# Side-chain substitutions in a minibinder for a hypersensitive response-inducing protein

The target is the hypersensitive response-inducing protein from Hypoxylaceae.

Target sequence: MKFSAAAVLFAAAAAAGSVAERDAVFSVSSFSAGCMRHSTQCVYHFFLSSPGAGEAKPVECSAPGPAGPNGELPEIKQGKCTDAAKSFNVAKVAEGLNFSVTSGEQTASHLIPKSQLVTSDEPNNVVQNYNGPTSFELTQ

Starting binder sequence: MSELERRAYRLLRKAKRSEDFDEIYEYLAQAMDIMLNSKNPDFIRRIYEEVENIYDEVERRQQ

Modelled complex:
């Protein structure tokens, strides 16, 4: 415990965060997802980093996909990232969207609840967009 | 940057300058088609964001 004072300083900040995310594998930032007006297409985009990896440049991931009949955000089976060893998946589940990233044999996920998926009510332009936190962690 | 990516950006500039809504929608459709066939996440994001910005501007002009 000789470094406990420095570890306590880490723990003070980390204690608030680490309680919630013990198994965090990836951090997502600048997350956006939306279906485009006057289009059959939607786009998912985010930046991805690994906690404690020390990388200067986060991985960028994105995928377009066709909207559902009511302008709904689509499932994505093989979303692409600038690091080819990483890919992402979006699956529709009863509670919303299960968003996951795979890197090698690791897969980590985050549930996007339906409450964070909002539909435009503009005439002839009903489209679904993500309106939740733009940063969150993926866990196993 | 690829030649297709440069073409997509030229289409977006034409859409911004156009006062003909049918032309604007056509330019945006062509840029989106290039985006749909891209494997470059940075390019996909930039086209998506710019298309949405242009639609916001067009809708302001119509209202």
């Amino acid at each position: 415990m000789k470094f406990s004072a420095a570890a306590v300083l880490f723990a003070a900040a980390a204690a608030a965060g680490s309680v919630a995310e013990r198994d965090a594998v990836f951090s997502v930032s600048s997350f956006s997802a939306g279906c485009m007006r006057h289009s059959t297409q939607c786009v998912y985009h985010f930046f991805l980093s690994s906690p404690g990896a020390g990388e200067a440049k986060p991985v960028e991931c994105s995928a377009p996909g066709p909207a559902g009949p009511n302008g709904e955000l689509p499932e994505i089976k093989q979303g692409k990232c600038t690091d080819a060893a990483k890919s992402f998946n979006v699956a529709k589940v009863a509670e919303g969207l299960n968003f996951s990233v795979t890197s090698g044999e690791q897969t980590a996920s985050h549930l996007i609840p339906k409450s964070q998926l909002v539909t435009s009510d503009e005439p002839n332009n009903v489209v679904q967009n993500y309106n939740g936190p733009t940063s969150f962690e993926l866990t196993q | 940057m690829s030649e297709l990516e440069r073409r997509a950006y030229r289409l977006l500039r034409k859409a911004k300058r156009s006062e003909d809504f049918d032309e604007i929608y056509e330019y945006l459709a062509q840029a989106m088609d290039i985006m749909l066939n891209s494997k470059n996440p940075d390019f996909i994001r930039r086209i998506y964001e710019e298309v949405e910005n242009i639609y916001d501007e067009v809708e302001r002009r119509q209202q």

All structures and binding effects here are computed, and none has been tested by experiment.

Round 1. What does Ile44→Glu do to the starting design? Ile44, in the binder's third helix, rests against the target's Ser62 and Pro64. Prediction: Computed binding goes down, and the start remains the current lead. The variant has no reliable bound position, possibly because a carboxylate is costly to bury where a hydrocarbon side chain sat.

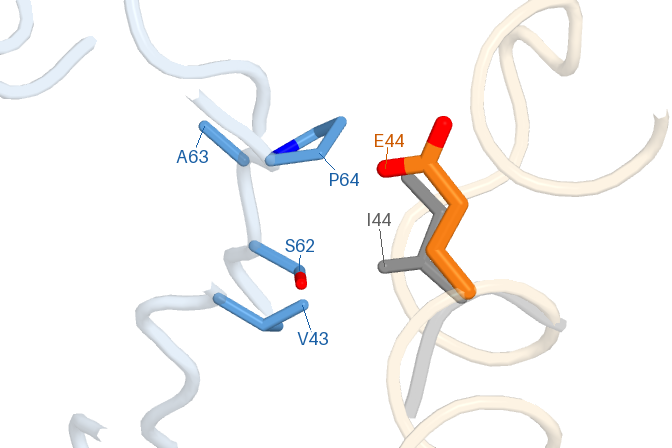
Ile44→Glu overlaid on the lead's pose near target Val43, Ser62 and Pro64, with the old side chain gray, the new one orange and target residues blue. Throughout, dashed lines are the polar contacts of just the one model drawn; only those that persist from model to model count as bonds in the text.

Round 2. How does Pro41→Tyr/Ile44→Met fare? Pro41, early in the binder's third helix, touches target Glu60, Cys61, Ser62, Cys81 and Thr82, next to the patch that Ile44 covers. Prediction: The variant is a poorer predicted binder and is set aside. Its placement on the target is uncertain. Two longer side chains a helical turn apart may be hard to fit together, but neither can be blamed individually.

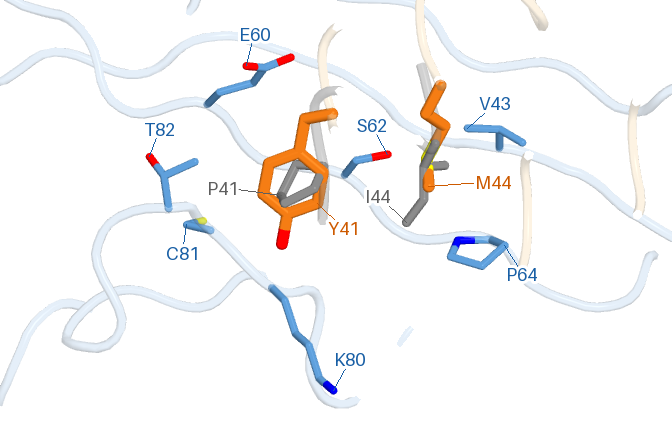
Pro41→Tyr/Ile44→Met with target residues including Val43, Glu60, Ser62, Pro64 and Cys81.

Round 3. What follows from Pro41→Gln/Tyr55→Leu? Besides replacing the proline, this removes a third-helix tyrosine that lies against target Arg37 and His38 and hydrogen-bonds to the Arg37 backbone. Prediction: The pair is predicted to destabilize the complex, so the lead stands. No dependable binding arrangement emerges. Leucine's side chain cannot make the tyrosine's hydrogen bond, though the glutamine could equally be responsible.

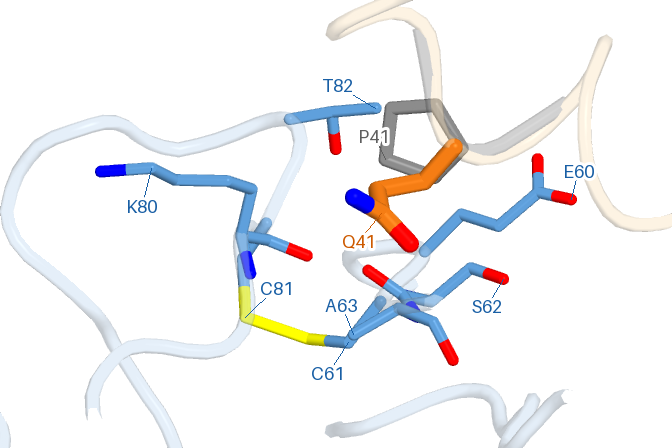
Pro41→Gln superimposed on the lead's pose beside target Glu60, Cys61, Ser62 and Cys81.

Round 4. Does Pro41→Glu/Val51→Tyr help or hurt? Pro41 sits by the target's Glu60, while Val51, midway along the same binder helix, touches the target's Met36. Prediction: Computed binding falls, and neither substitution is kept. The modeled complex is too uncertain to show contacts. Repulsion from Glu60 and crowding at Met36 are both plausible causes.

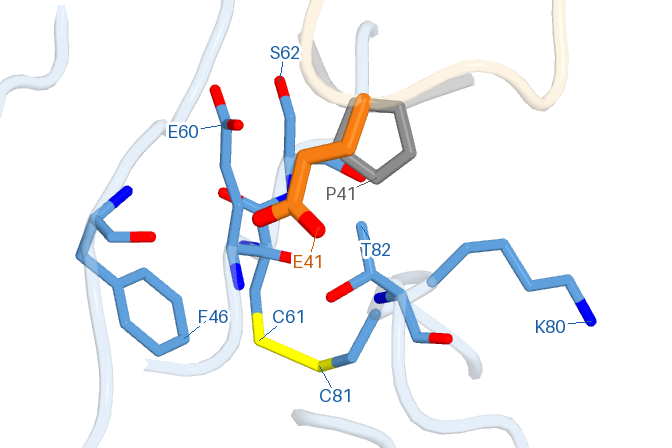
Pro41→Glu placed on the lead's pose near target Phe46, Glu60, Ser62 and Lys80.

Round 5. What is the effect of Pro41→Asn/Glu59→Lys? These lie at opposite ends of the binder's third helix, with Pro41 against the target's strands and Glu59 in a salt bridge with target Arg37. Prediction: This is a poorer predicted binder, and the lead is unchanged. The variant finds no convincing position. Lysine would face a like charge in Arg37, but that cost cannot be separated from replacing the proline.

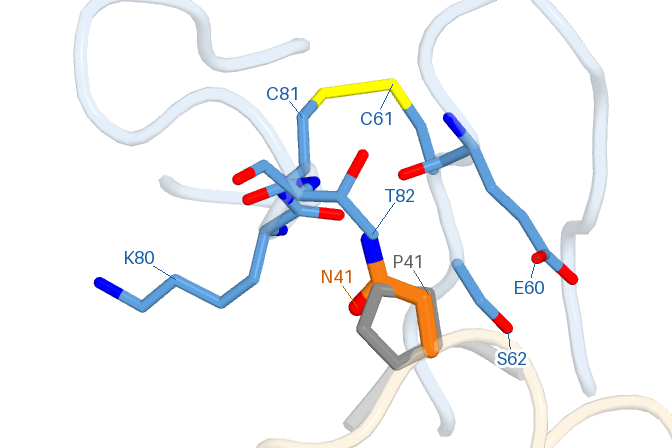
Pro41→Asn overlaid on the lead's pose among target Glu60, Cys61, Cys81 and Thr82.

Round 6. How does the complex respond to Ile44→His/Glu52→Gly? In the binder's third helix, Ile44 covers target Ser62 and Pro64, and Glu52 holds target Arg37 through a salt bridge and a backbone hydrogen bond. Prediction: The substitutions are predicted to destabilize it and are dropped. The binding geometry is unresolved. Glycine removes a charge partner and may loosen the helix, while histidine brings polarity to a packing position; either could matter.

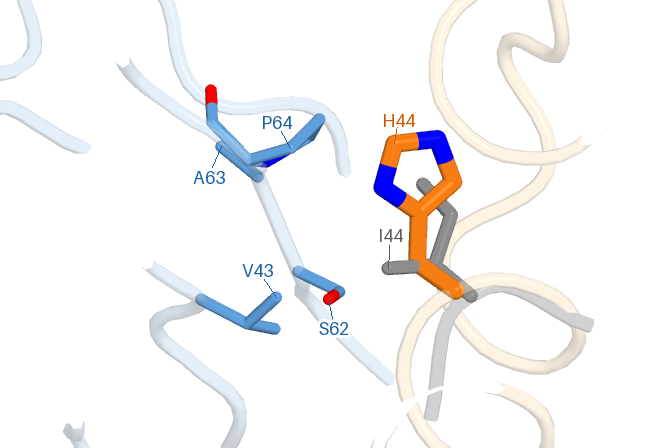
Ile44→His laid onto the lead's pose next to target Val43, Ser62, Ala63 and Pro64.

Round 7. What does Pro41→Thr do on its own? The proline ring meets the target from Glu60 to Ser62 and at Cys81 and Thr82. Prediction: Computed binding goes down, so proline stays. The variant cannot be placed with confidence, and here a single substitution is responsible. A short, polar, branched side chain may cover this patch poorly or disturb the start of the helix.

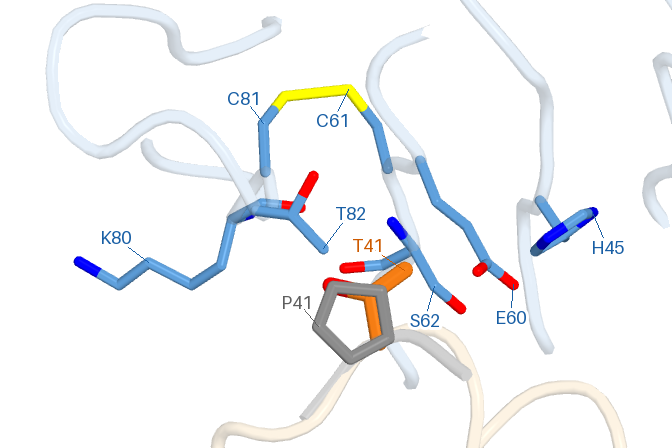
Pro41→Thr superimposed on the lead's pose near target His45, Glu60, Ser62 and Cys81.

Round 8. What happens with Leu36→His? This leucine, in the binder's second helix, leans on target Gln41 and Pro64. Prediction: Computed binding is about the same, and the current lead keeps leucine. Histidine stays against Gln41 and hydrogen-bonds to it, but loses Pro64. The polar gain may roughly offset the packing loss.

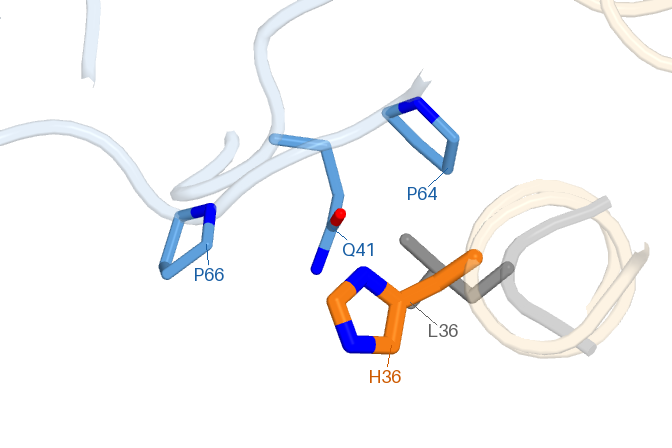
Leu36→His with target Gln41, Pro64 and Pro66.

Round 9. What comes of Asp42→Ser? Asp42, early in the binder's third helix, puts its negative charge close to the target's Glu60. Prediction: The variant is a better predicted binder and becomes the current lead. Ser42 hydrogen-bonds to Glu60, and binder Pro41 trades packing against target Ser62 for a backbone hydrogen bond to it. The likely benefit is that a neutral hydrogen-bonding partner replaces a repelling charge.

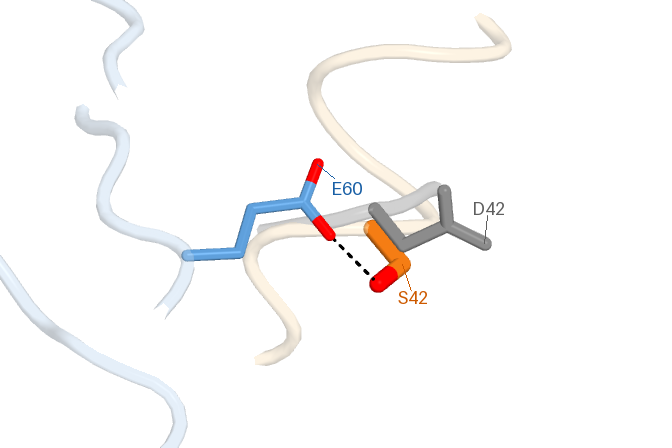
Asp42→Ser beside target Glu60.

Round 10. How does Lys39→Trp/Asp56→Gln compare with this lead? Lys39, in a binder loop, only grazes target Lys80, whereas Asp56 in the third helix forms a salt bridge with target Arg37. Prediction: Computed binding declines, and the pair is discarded. Tryptophan gains no real hold on Lys80, and glutamine hardly reaches Arg37. Some contacts appear elsewhere, but binder Arg45 loses its salt bridge to target Glu60, and binder Glu59 approaches the like charge of target Glu122. Poorer charge pairing may explain the result.

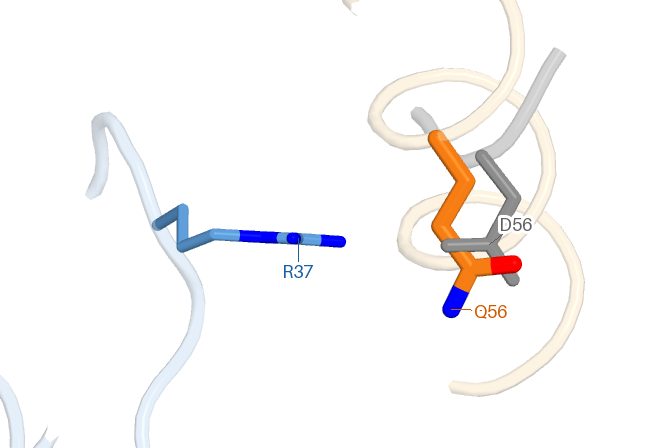
Asp56→Gln beside target Arg37.

Round 11. Which way does Met32→Ala/Asp56→Thr move the design? Met32 extends from the binder's second helix to target Met36 and Ser39, and Asp56 pairs with target Arg37. Prediction: It yields a poorer predicted binder, leaving the lead in place. Alanine just brushes Met36, although binder Met35 now reaches that residue. Threonine hydrogen-bonds to Arg37 without matching its charge, and binder Glu59 again nears target Glu122. Reduced packing and the missing salt bridge may both contribute.

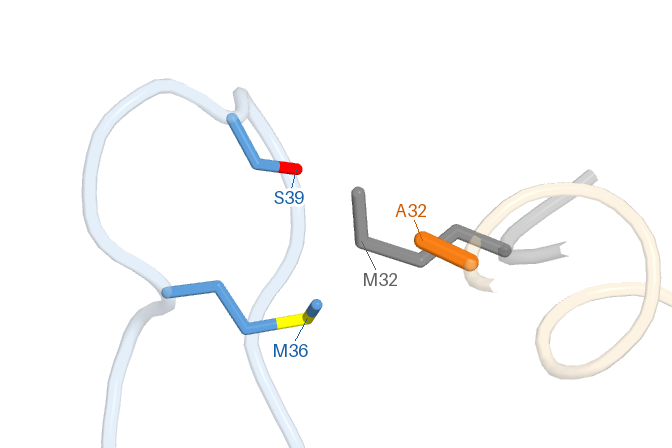
Met32→Ala with target Met36 and Ser39.

Round 12. What about Lys39→Asp/Val51→Arg? The binder's loop lysine has only a glancing contact with target Lys80, and its valine sits against target Met36. Prediction: Together they are predicted to stabilize the complex, and both enter the current lead. Arg51 keeps the Met36 contact and hydrogen-bonds to the backbone of target Arg37 and His38, though binder Tyr55 no longer lies against Arg37. Asp39 remains at the fringe of Lys80. The gain could come from the new hydrogen bonds, from a more suitable charge near Lys80, or from both.

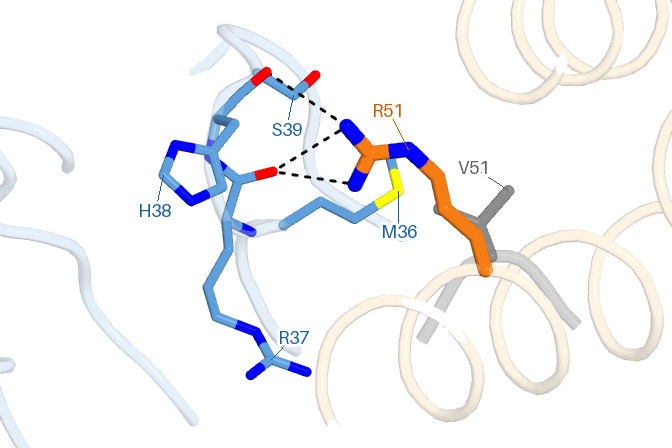
Val51→Arg with target Met36, Arg37, His38 and Ser39.

Round 13. What results from Met32→Leu/Pro41→Tyr/Arg45→Lys? In the lead, Met32 touches target Met36 and Ser39, Pro41 covers the patch around target Cys61 and Cys81, and third-helix Arg45 lies on target His45. Prediction: Computed binding goes up, and all three are carried forward. Leu32 retains Met36, Tyr41 extends the proline's footprint to target Lys80, and Lys45 keeps His45 while hydrogen-bonding to target Ser32. The added reach may help, but no substitution earns the credit alone. Tyr41 was also part of the losing pair in round 2, so the accompanying residues appear to matter.

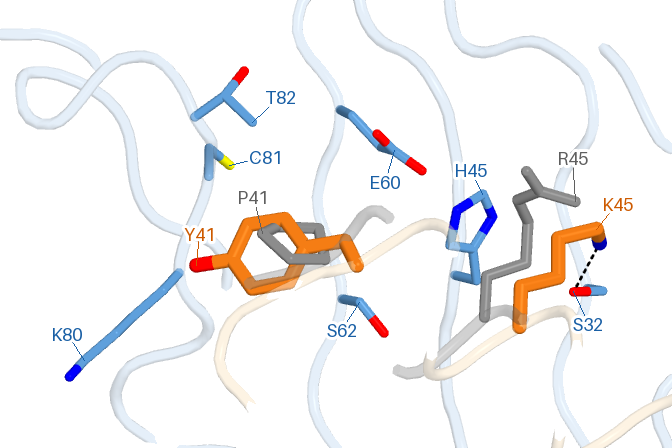
Pro41→Tyr/Arg45→Lys with target residues including Ser32, His45, Glu60 and Lys80.

Round 14. How does the design take Leu32→Ile/Tyr41→Phe? Binder Leu32 contacts target Met36, and Tyr41 spans target Glu60 to Ser62 and Lys80 to Thr82. Prediction: The variant is a far poorer predicted binder and is rejected. It has no trustworthy bound arrangement, so contacts cannot explain the loss. Moving a branch point and removing a hydroxyl look conservative, yet chemical similarity is no guarantee of a similar fit.

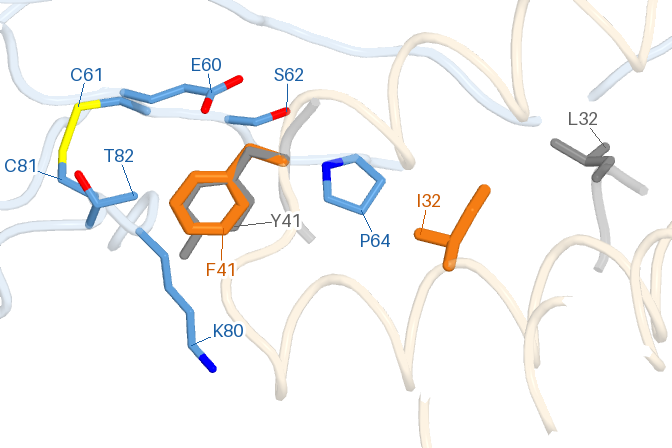
Leu32→Ile/Tyr41→Phe with target residues including Glu60, Ser62, Pro64 and Lys80.

Round 15. What does Lys45→Ser change? The binder's lysine lies along target His45 and hydrogen-bonds to target Ser32. Prediction: Computed binding drops sharply, and lysine is retained. Serine still touches His45 but loses the bond to Ser32. Elsewhere, binder Leu36 and Tyr48 lose their packing against target Pro64 and Val43, respectively. A long, positively charged side chain here may help seat the wider interface.

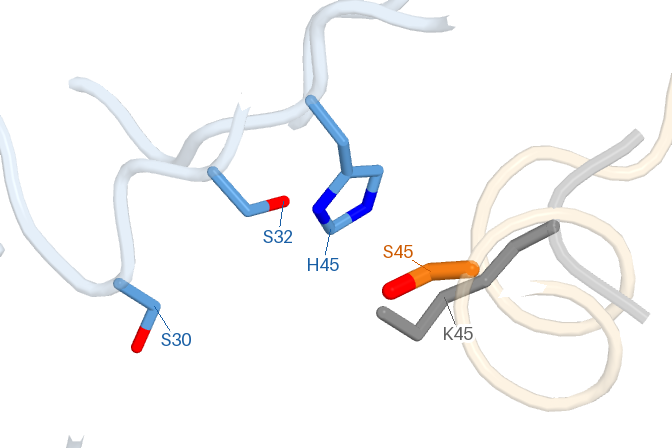
Lys45→Ser with target Ser30, Ser32 and His45.

Round 16. What is the consequence of Ser42→Pro? In the current lead, Ser42 uses its backbone to hydrogen-bond to target Glu60. Prediction: Proline is predicted to destabilize the complex severely, so serine stays. The ring touches Glu60, but the hydrogen bond is gone. Proline has no backbone amide hydrogen to donate, which probably leaves the carboxylate without a partner there.

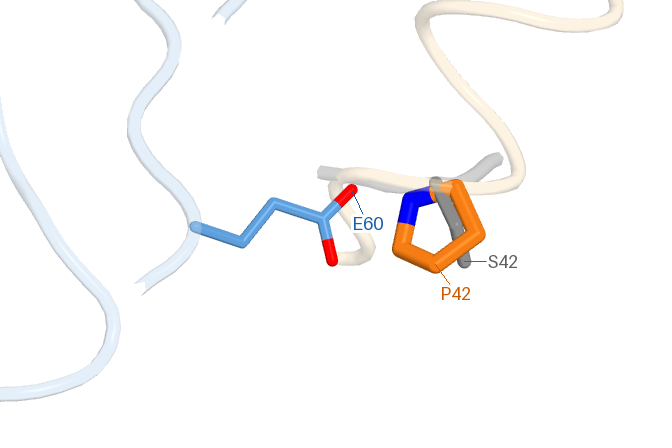
Ser42→Pro beside target Glu60.

Round 17. How does Tyr41→Met fare? The binder's tyrosine lies across target Glu60, Cys61, Ser62, Lys80, Cys81 and Thr82. Prediction: Methionine gives a better predicted binder, which becomes the current lead. It keeps all those partners except Thr82, so the contacts alone do not explain the gain. A flexible, nonpolar chain may conform to the surface around the cysteines better than a rigid ring does.

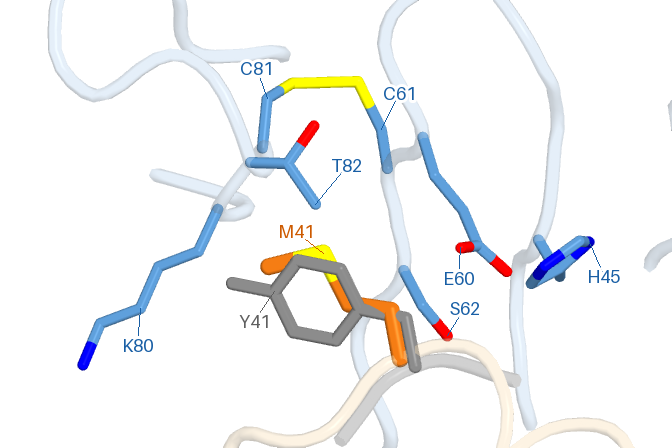
Tyr41→Met with target residues including Glu60, Cys61, Lys80, Cys81 and Thr82.

Round 18. What happens with Leu32→Ile/Arg51→Val? Binder Leu32 now touches target Met36 and Gln41, while Arg51 hydrogen-bonds to the backbone of target Arg37 and His38. Prediction: Computed binding rises, and both substitutions are kept. Ile32 has the same partners as leucine. Val51 gives up the hydrogen bonds but packs against Met36, and binder Tyr55 settles back onto Arg37. Better packing may outweigh the lost bonds, though the two substitutions are not separated. Ile32's presence here hints that round 14's loss involved Phe41 or that particular combination.

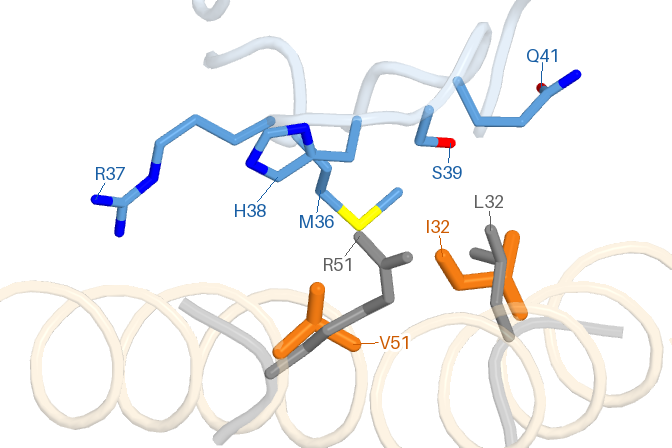
Leu32→Ile/Arg51→Val with target Met36, Arg37, His38, Ser39 and Gln41.

The round 18 design is the best overall and a far better predicted binder than the start, with a confidently modeled interface. It carries Met32→Ile/Lys39→Asp/Pro41→Met/Asp42→Ser/Arg45→Lys, with position 51 back at valine.

Final binder sequence: MSELERRAYRLLRKAKRSEDFDEIYEYLAQAIDIMLNSDNMSFIKRIYEEVENIYDEVERRQQ

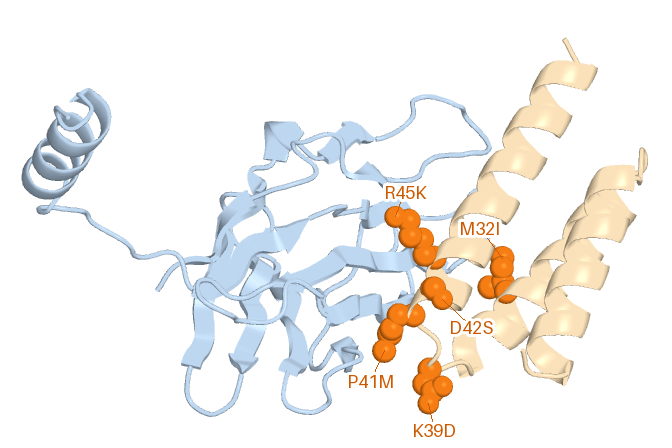
The whole final complex, with the target pale blue, the binder pale orange and side chains that differ from the start as orange spheres.

Against this target, the predictions favor a nonpolar center. Binder Ile32, Tyr48 and Val51 gather around target Met36, while binder Met35, Leu36 and Ile44 cover the surface formed by target Gln41, Val43, Ser62 and Pro64. Histidine is tolerated at binder position 36, but glutamate at 44 is disfavored, and every variant that replaces Ile44 loses ground.

At the target's Arg37 and His38 loop, the models favor acids and aromatic rings. Binder Glu52, Asp56 and Glu59 form salt bridges with Arg37, and binder Phe21, Tyr25 and Tyr55 lie against His38. Variants lacking one of those acids are all poorer predicted binders, although each also carries a second substitution.

Near target Glu60 and His45, the predictions favor flexible, nonpolar methionine at binder position 41, neutral serine with a free backbone amide at 42, and a long, basic side chain such as lysine at 45. The clearest choices to avoid there, each tested alone, are threonine at 41, aspartate or proline at 42, and serine at 45.